Interviewer: How does a small helical protein cover a greasy patch of leucines and aromatic rings while also satisfying the arginines at its edge? That is the problem posed by this site on an eCIS core domain-containing protein from Chloroflexota.

The target sequence is: MAARGLSDAPRDPENPINPMGETREVTMRIPYRGPIPESTRALLRELADPWLSEIDWERACLHVGTPLARLILRLMPDPIPGVDPAAVTLGRHIFMDPAYWPPDRLPGFLLLVHELVHTRQWREKGIVGFLLAYLKDYWTHPQRYGGVRLEHEAVQIAARVEERWHAMGFPV

The starting minibinder, 64 residues long, is: MDWEEILRKRFGPDLSPETFREIVREIEEEDSEDKRQFRYAFLFGAFSKDPEWALPILLKILRR

Predicted complex (target, then binder):
């Protein structure tokens, strides 16, 4: 479902537009609605295999700062009382707090990895199966969000990807 | 079932009319499976926060 943010990553000051005049670039502006950007997909191939693969992200659609994304982030159960989740996944759709954009910096990248585990869980369980499993754990566990086993898997995979990010010396 | 009216009754009072229309438009731009996912997610989210409102609707859906 969602992770609390790691919002301190330094910005990349070098962001040149393709000097060869490419006409099909994907805008990174907020609000954003569209596929995972190619630079981020390249990072996923390098860092998230074997825990995730192309089938987990190739059809994913990101929604960042759109009116729907803002409503969904407010609606879903709070992982910390009084704090909206940083992201929510519904099927192949991932709704992200703009504070984590773009996802090629470490905090946004790890959040995206976390949510991509959920896209796989949605695919494997179907809409009703996922929602019932999530709500059952949420309502039957004293810790609410902390007791949801679907979240434990996503947290574990993101932690493995974070270890690899640092081991390979990727910039934030 | 009129999903737009369901959403309007639950969430419309907190939103400007323009914002609500944009949200409905974003949902309606998706294919039928994704639209169902969004609609069910709204009901399950509402169930977590307002079970008396959401439960009868969810039970009708789940009995299919």

Designer: Its third helix lays phenylalanines across the patch, while its second offers isoleucines to the target's Leu68 and acids to the target's Arg33 and Arg92. All structures and outcomes here are computed, not measured.

Interviewer: What does the binder swap Arg36Tyr do?

Designer: It leaves the score essentially level. Either side chain in this loop only grazes the target's Ile127. Elsewhere, binder Glu30 loses its salt bridge to target Arg92. The start remains the running best.

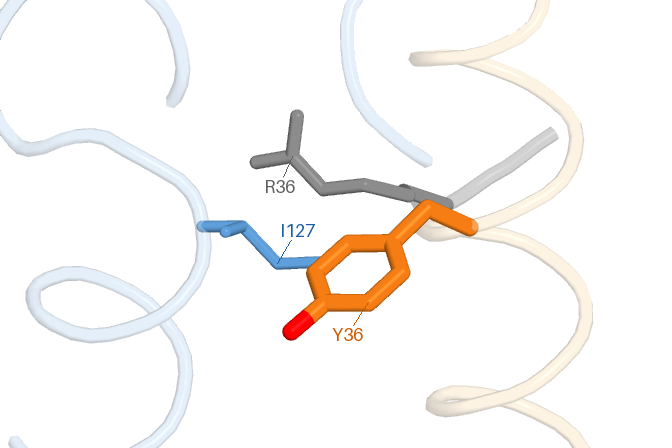
Arg36Tyr beside target Ile127, with the old side chain gray, the new one orange and target residues blue. Throughout, dashed lines are the polar contacts of just the one model drawn; a bond that most other predictions lack is treated as absent in the text.

Interviewer: And Leu15Lys, Glu30Lys and Phe42Ala together?

Designer: That design is computed to be strongly unfavorable, and has no reliable placement on the target. Binder Glu30 pairs with target Arg33 and Arg92, which would probably repel lysine. Alanine also removes the ring covering target Leu68, Leu71, Ile72 and Leu75. Either change could contribute.

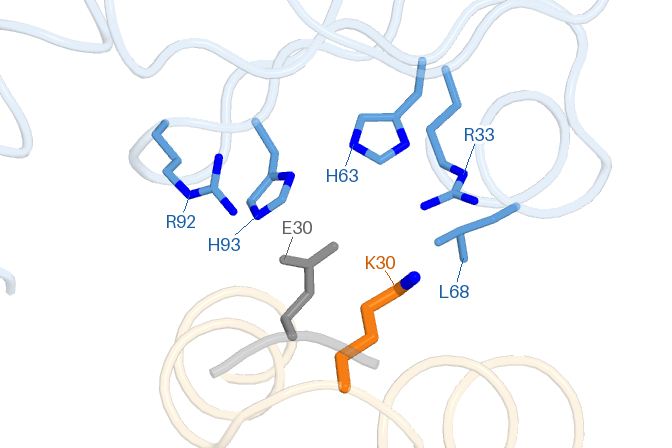
Glu30Lys with target Arg33, Arg92 and His93.

Interviewer: What about Glu30Leu, Glu33Asp and Tyr40Phe?

Designer: This design is superior by the score and becomes the running best. Binder Leu30 gives up the salt bridges but still rests against target His93, suggesting that charge is dispensable there. Binder Asp33 has no lasting contact, and Phe40 meets target Ile127 as the tyrosine does. No swap can be credited alone.

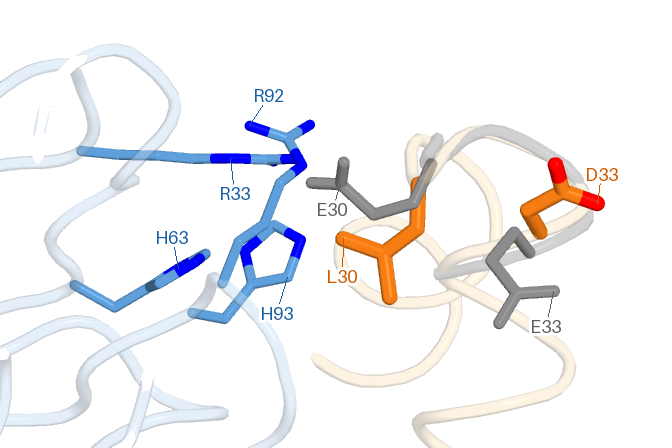
Glu30Leu and Glu33Asp with target Arg33, His63, Arg92 and His93.

Interviewer: How does Asp34Asn fare on that background?

Designer: It is computed to be about neutral, so it is not kept. The aspartate forms a salt bridge with target Arg92 and a hydrogen bond with target His93, whereas the uncharged amide only brushes them. The contacts don't explain why that costs so little.

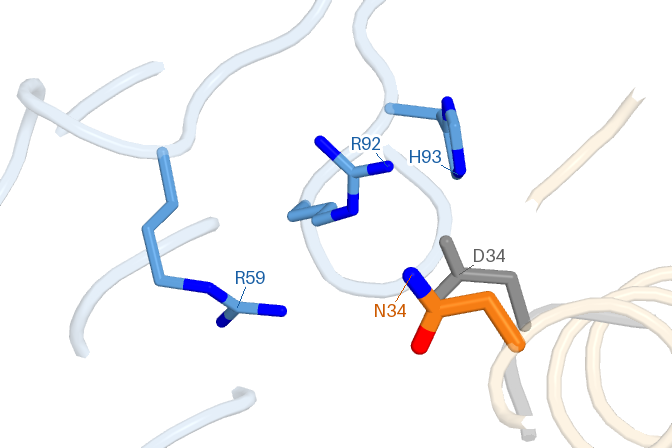
Asp34Asn with target Arg59, Arg92 and His93.

Interviewer: Suppose the swaps are Glu22Ile, Glu26Arg and Phe44Ala.

Designer: The result is far inferior by the score, with no dependable pose. Binder Glu26 hydrogen-bonds to target Thr66 and the backbone of target Leu68, an acceptor role arginine is unlikely to fill. The other swaps alter side chains lying against target Pro67 and Leu131, so the cause may be shared.

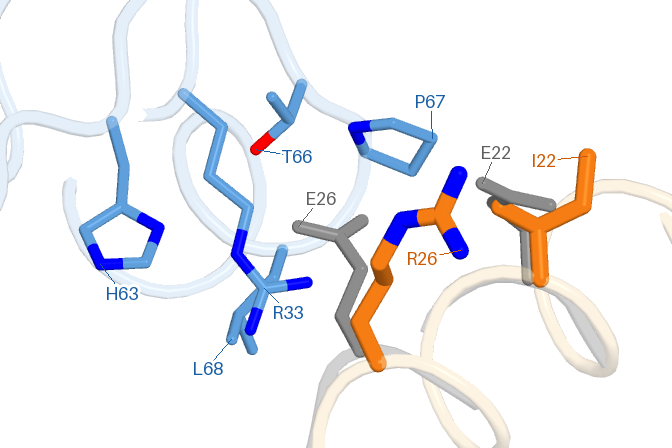
Glu26Arg and Glu22Ile, overlaid on the earlier design's pose, with target Thr66, Pro67 and Leu68.

Interviewer: What comes of Arg21Gln, Glu29Ala and Phe44Arg?

Designer: The combination is computed to be unfavorable. Binder Arg44 keeps the phenylalanine's contact with target Leu131 and adds target Phe130 and Tyr134. However, binder Ala29 forfeits a salt bridge to target Arg33, which may outweigh that gain. Binder position 21 has no regular partner either way.

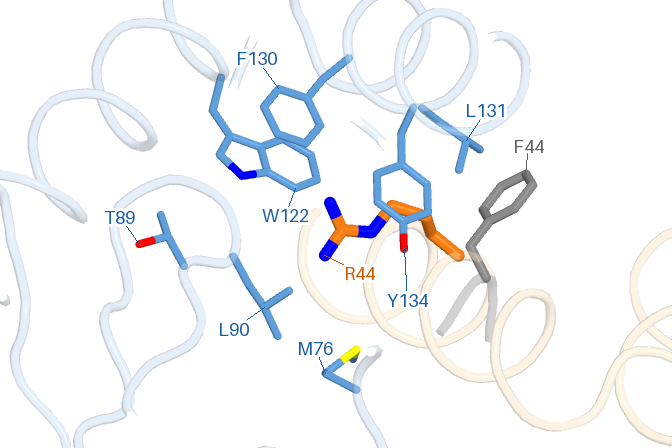
Phe44Arg with target Phe130, Leu131 and Tyr134.

Interviewer: And Phe11Asp, Phe40Val and Lys49Glu?

Designer: By the score, that design is inferior, and the binder shifts. Its Asp11 loses the ring's packing against target Leu71 and Leu75. Its Glu49 still touches target Pro77 but lacks lysine's backbone hydrogen bonds and salt bridge to target Asp78. Binder Val40 still reaches target Ile127, so the new acids are the likelier causes.

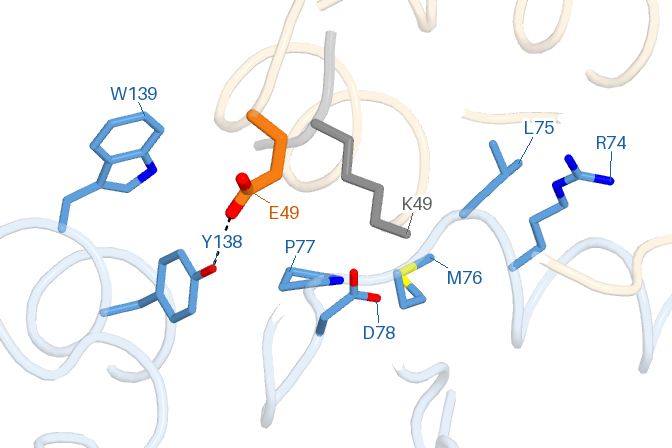
Lys49Glu with the target stretch from Arg74 to Asp78.

Interviewer: What does Lys49Asp do alone?

Designer: It is computed to be unfavorable. Lysine donates hydrogen bonds to the backbone of target Arg74 and Met76, lies along Leu75 to Pro77, and pairs with target Asp78. Aspartate sustains none of this, plausibly because it is short, cannot donate those bonds and carries the same charge as Asp78.

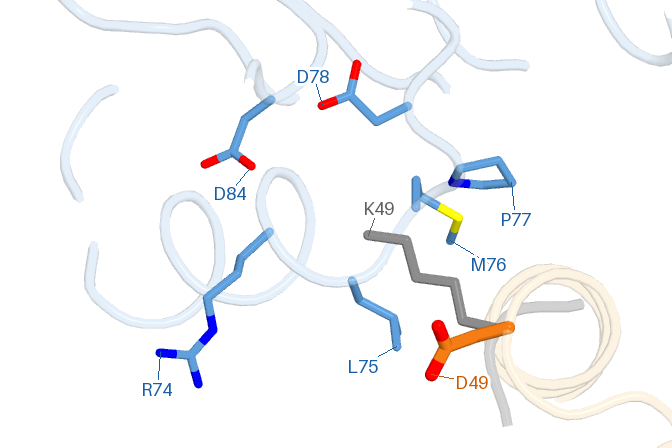
Lys49Asp with target Arg74, Met76, Pro77 and Asp78.

Interviewer: How about Glu26Ile, Leu30Glu and Asp31Glu?

Designer: That design is inferior by a wide margin and cannot be placed with confidence. Glutamate at binder position 30 restores the starting residue, and binder Asp31 only skims target Arg92. Suspicion therefore falls on Glu26Ile, whose hydrocarbon side chain cannot hydrogen-bond to target Thr66, though that swap is not isolated.

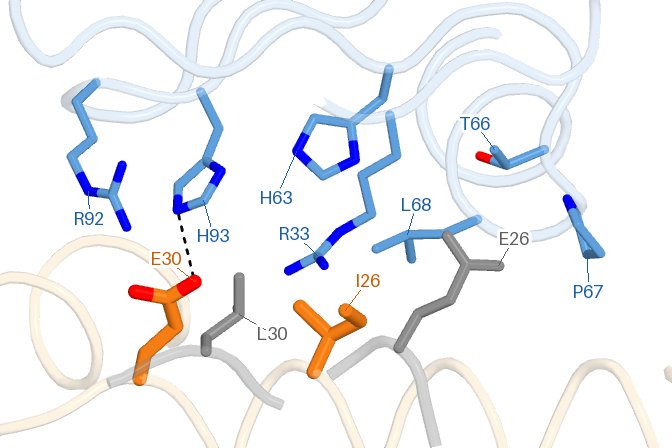
Glu26Ile and Leu30Glu with target Thr66, Leu68, Arg92 and His93.

Interviewer: What happens with Ser48Pro?

Designer: The swap is computed to be favorable and joins the running best. Serine hardly reaches target Pro77, whereas proline settles against it, probably because its ring offers more nonpolar surface. Binder Phe40 also gains target Leu131, while binder Ala41 loses target Leu90.

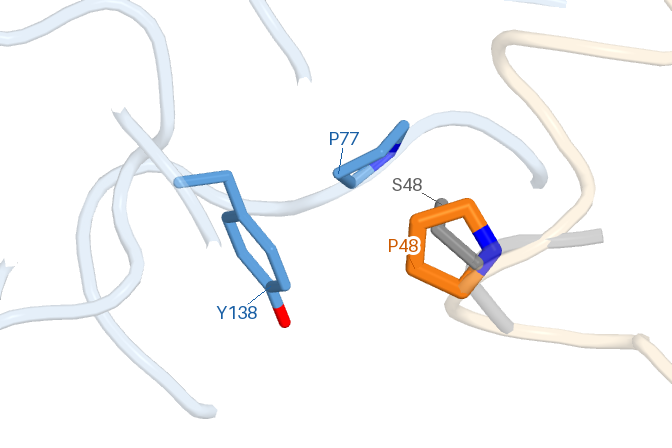
Ser48Pro with target Pro77 and Tyr138.

Interviewer: And Ala41Leu, Phe42Tyr and Pro48Tyr?

Designer: Together they are inferior by the score. Binder Leu41 trades target Trp122 for Ile72, Met76 and Leu90, and binder Tyr48 adds target Tyr138. But binder Tyr42 keeps only target Leu75, letting go of Ile72 and Met76. The extra bulk may disturb packing that already fits.

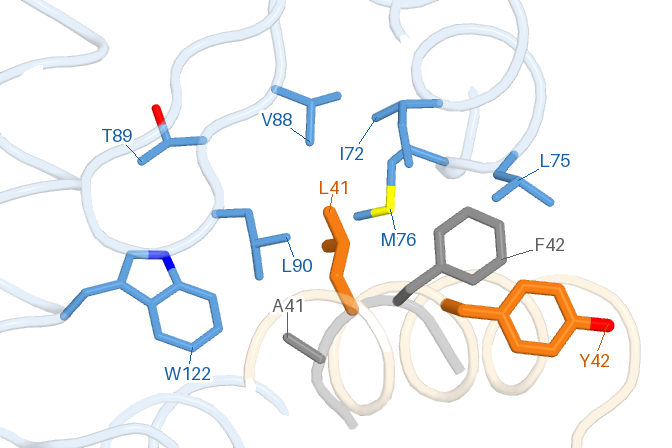
Ala41Leu and Phe42Tyr with target Ile72, Leu75, Met76, Leu90 and Trp122.

Interviewer: Where do Ile23Val, Leu30Asn and Phe42Glu lead?

Designer: To a design computed to be highly unfavorable, with no trustworthy pose. Valine shortens a side chain touching target Pro67, Leu68 and Leu71, and asparagine replaces the leucine against target His93. Glutamate would put a charge among target Ile72, Leu75 and Met76, where shedding its water is probably costly.

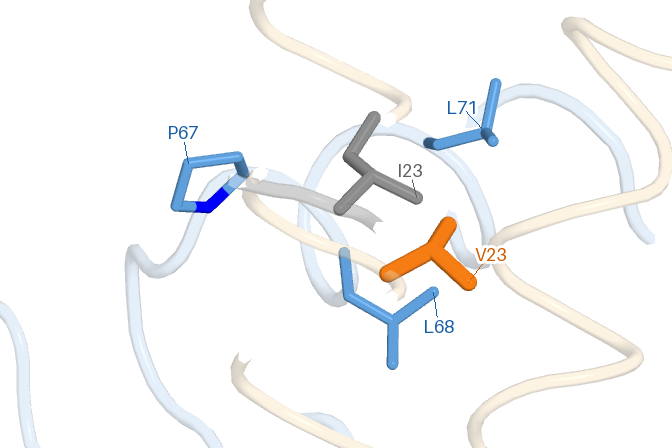
Ile23Val, overlaid on the earlier design's pose, with target Pro67, Leu68 and Leu71.

Interviewer: What of Phe11Glu, Glu26Gly and Ile27Val?

Designer: They score far below the running best, and the binder's position becomes uncertain. The swaps remove the ring on target Leu71 and Leu75, delete the carboxylate bonded to target Thr66, and trim the side chain on target Leu68. These losses around one target helix may add up.

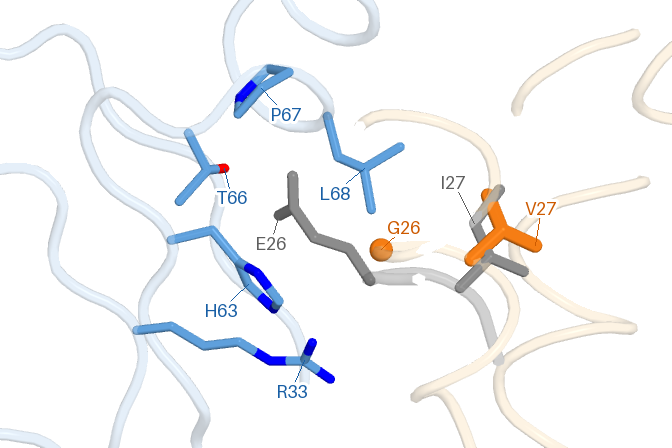
Glu26Gly and Ile27Val with target Thr66, Pro67 and Leu68.

Interviewer: And Leu15Met, Glu22Asn and Phe42Tyr?

Designer: This set is computed to be very unfavorable, and no convincing pose emerges. In the running best, Leu15 scarcely meets target Arg74, Glu22 leans on target Pro67, and Phe42 sits among nonpolar side chains. A hydroxyl may be unwelcome there, which fits both designs containing binder Tyr42, though neither isolates it.

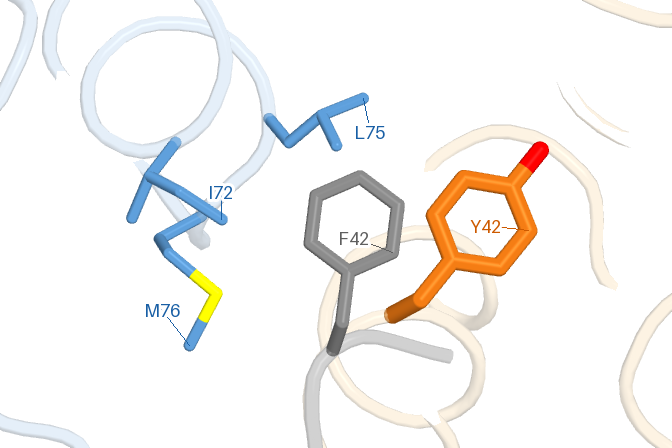
Phe42Tyr with target Ile72, Leu75 and Met76.

Interviewer: How do Asp14Glu, Phe20Ile and Phe44Arg fare?

Designer: The design is superior by the score, and all three swaps carry forward. Binder Glu14 reaches a salt bridge with target Arg74 that the shorter aspartate lacks, while position 20 stays off the interface. Binder Arg44 gives up target Leu135 but keeps Leu131 and adds Trp122, Phe130 and Tyr134, aromatic rings that may suit its flat, positive end. Since Phe44Arg also appears in an inferior design, its accompanying swaps or background seem to matter.

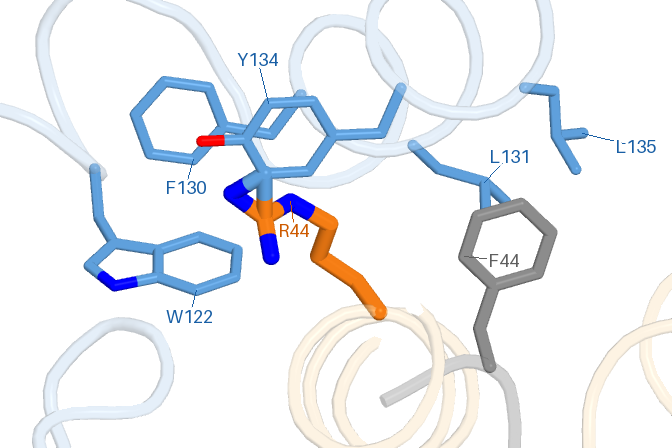
Phe44Arg with target Trp122, Phe130, Leu131, Tyr134 and Leu135.

Interviewer: What about Ile27Leu, Glu29Ala and Ala41Val?

Designer: They are computed to be strongly unfavorable, and the pose moves. Binder Leu27 still meets target Leu68, but Ala29 loses the salt bridge to target Arg33. Binder Val41 exchanges target Ile127 for Met76, and binder Phe38 leaves target His93 and Phe95. Lost charge pairing and added bulk are both plausible causes.

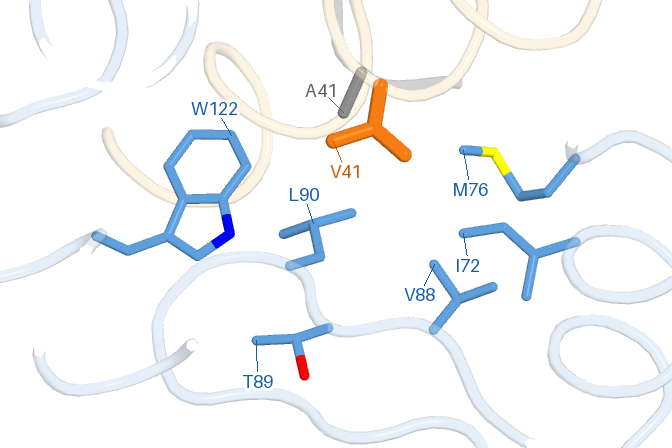
Ala41Val, with the old binder overlaid on the new pose, beside target Met76, Leu90 and Trp122.

Interviewer: And Leu59Phe?

Designer: It is far inferior by the score. Neither side chain has a stable target contact, yet binder Phe38 loses target His93 and Phe95. The larger ring may alter how the binder's own helices pack, but direct contacts offer no explanation.

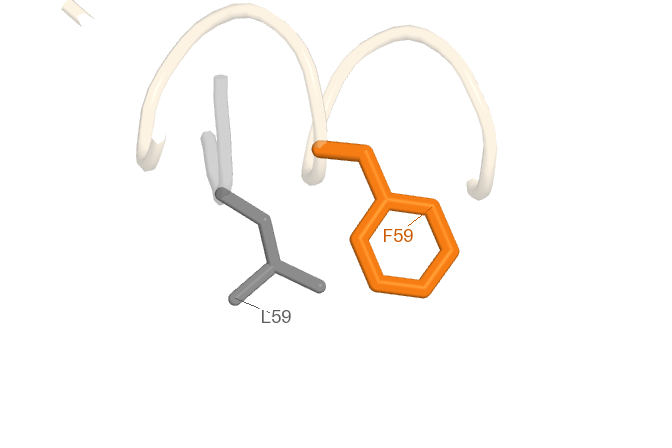
Leu59Phe, with no target residue close enough to draw.

Interviewer: Which design is best overall?

Designer: The one carrying Asp14Glu, Phe20Ile, Glu30Leu, Glu33Asp, Tyr40Phe, Phe44Arg and Ser48Pro. It is far superior to the start by the score, and its interface is predicted with confidence.

Its sequence is: MDWEEILRKRFGPELSPETIREIVREIEELDSDDKRQFRFAFLRGAFPKDPEWALPILLKILRR

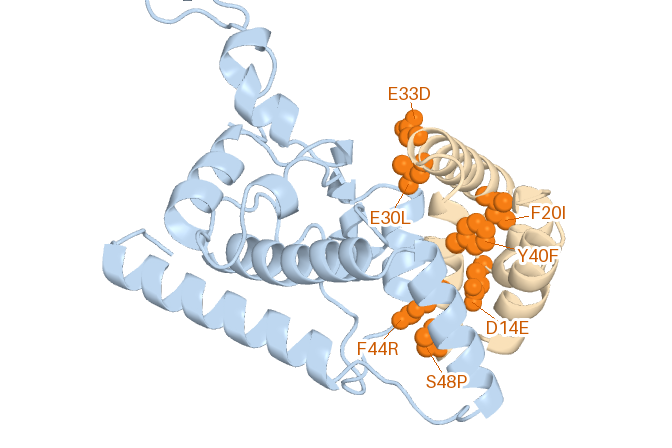
The final complex, with the target pale blue, the binder pale orange and side chains that differ from the start as orange spheres.

Interviewer: So what does this target want from a binder?

Designer: The predictions favor a nonpolar center. Binder Phe11, Ile23, Ile27 and Phe42 cover the target surface from Pro67 to Met76, and binder Phe38 lies against target Leu68, Leu90, His93 and Phe95. They also favor a proline at binder position 48, against target Pro77. More tentatively, since those swaps come in groups, they favor a small alanine at 41 and accommodate arginine at 44 among the target's aromatic rings.

Around that center, the favored design uses acids. Binder Glu26 hydrogen-bonds to target Thr66 and the Leu68 backbone, binder Glu14 pairs with target Arg74, and binder Glu29 and Asp33 both pair with target Arg33 in this design. Not every salt bridge appears necessary, since leucine serves at binder position 30 and asparagine is about neutral at 34.

The predictions disfavor an acid in place of binder Lys49, and phenylalanine at 59 despite its distance from the target. They also disfavor every combination tried that replaces binder Glu26 or Phe42, puts an acid at 11, cuts Glu29 to alanine or enlarges Ala41.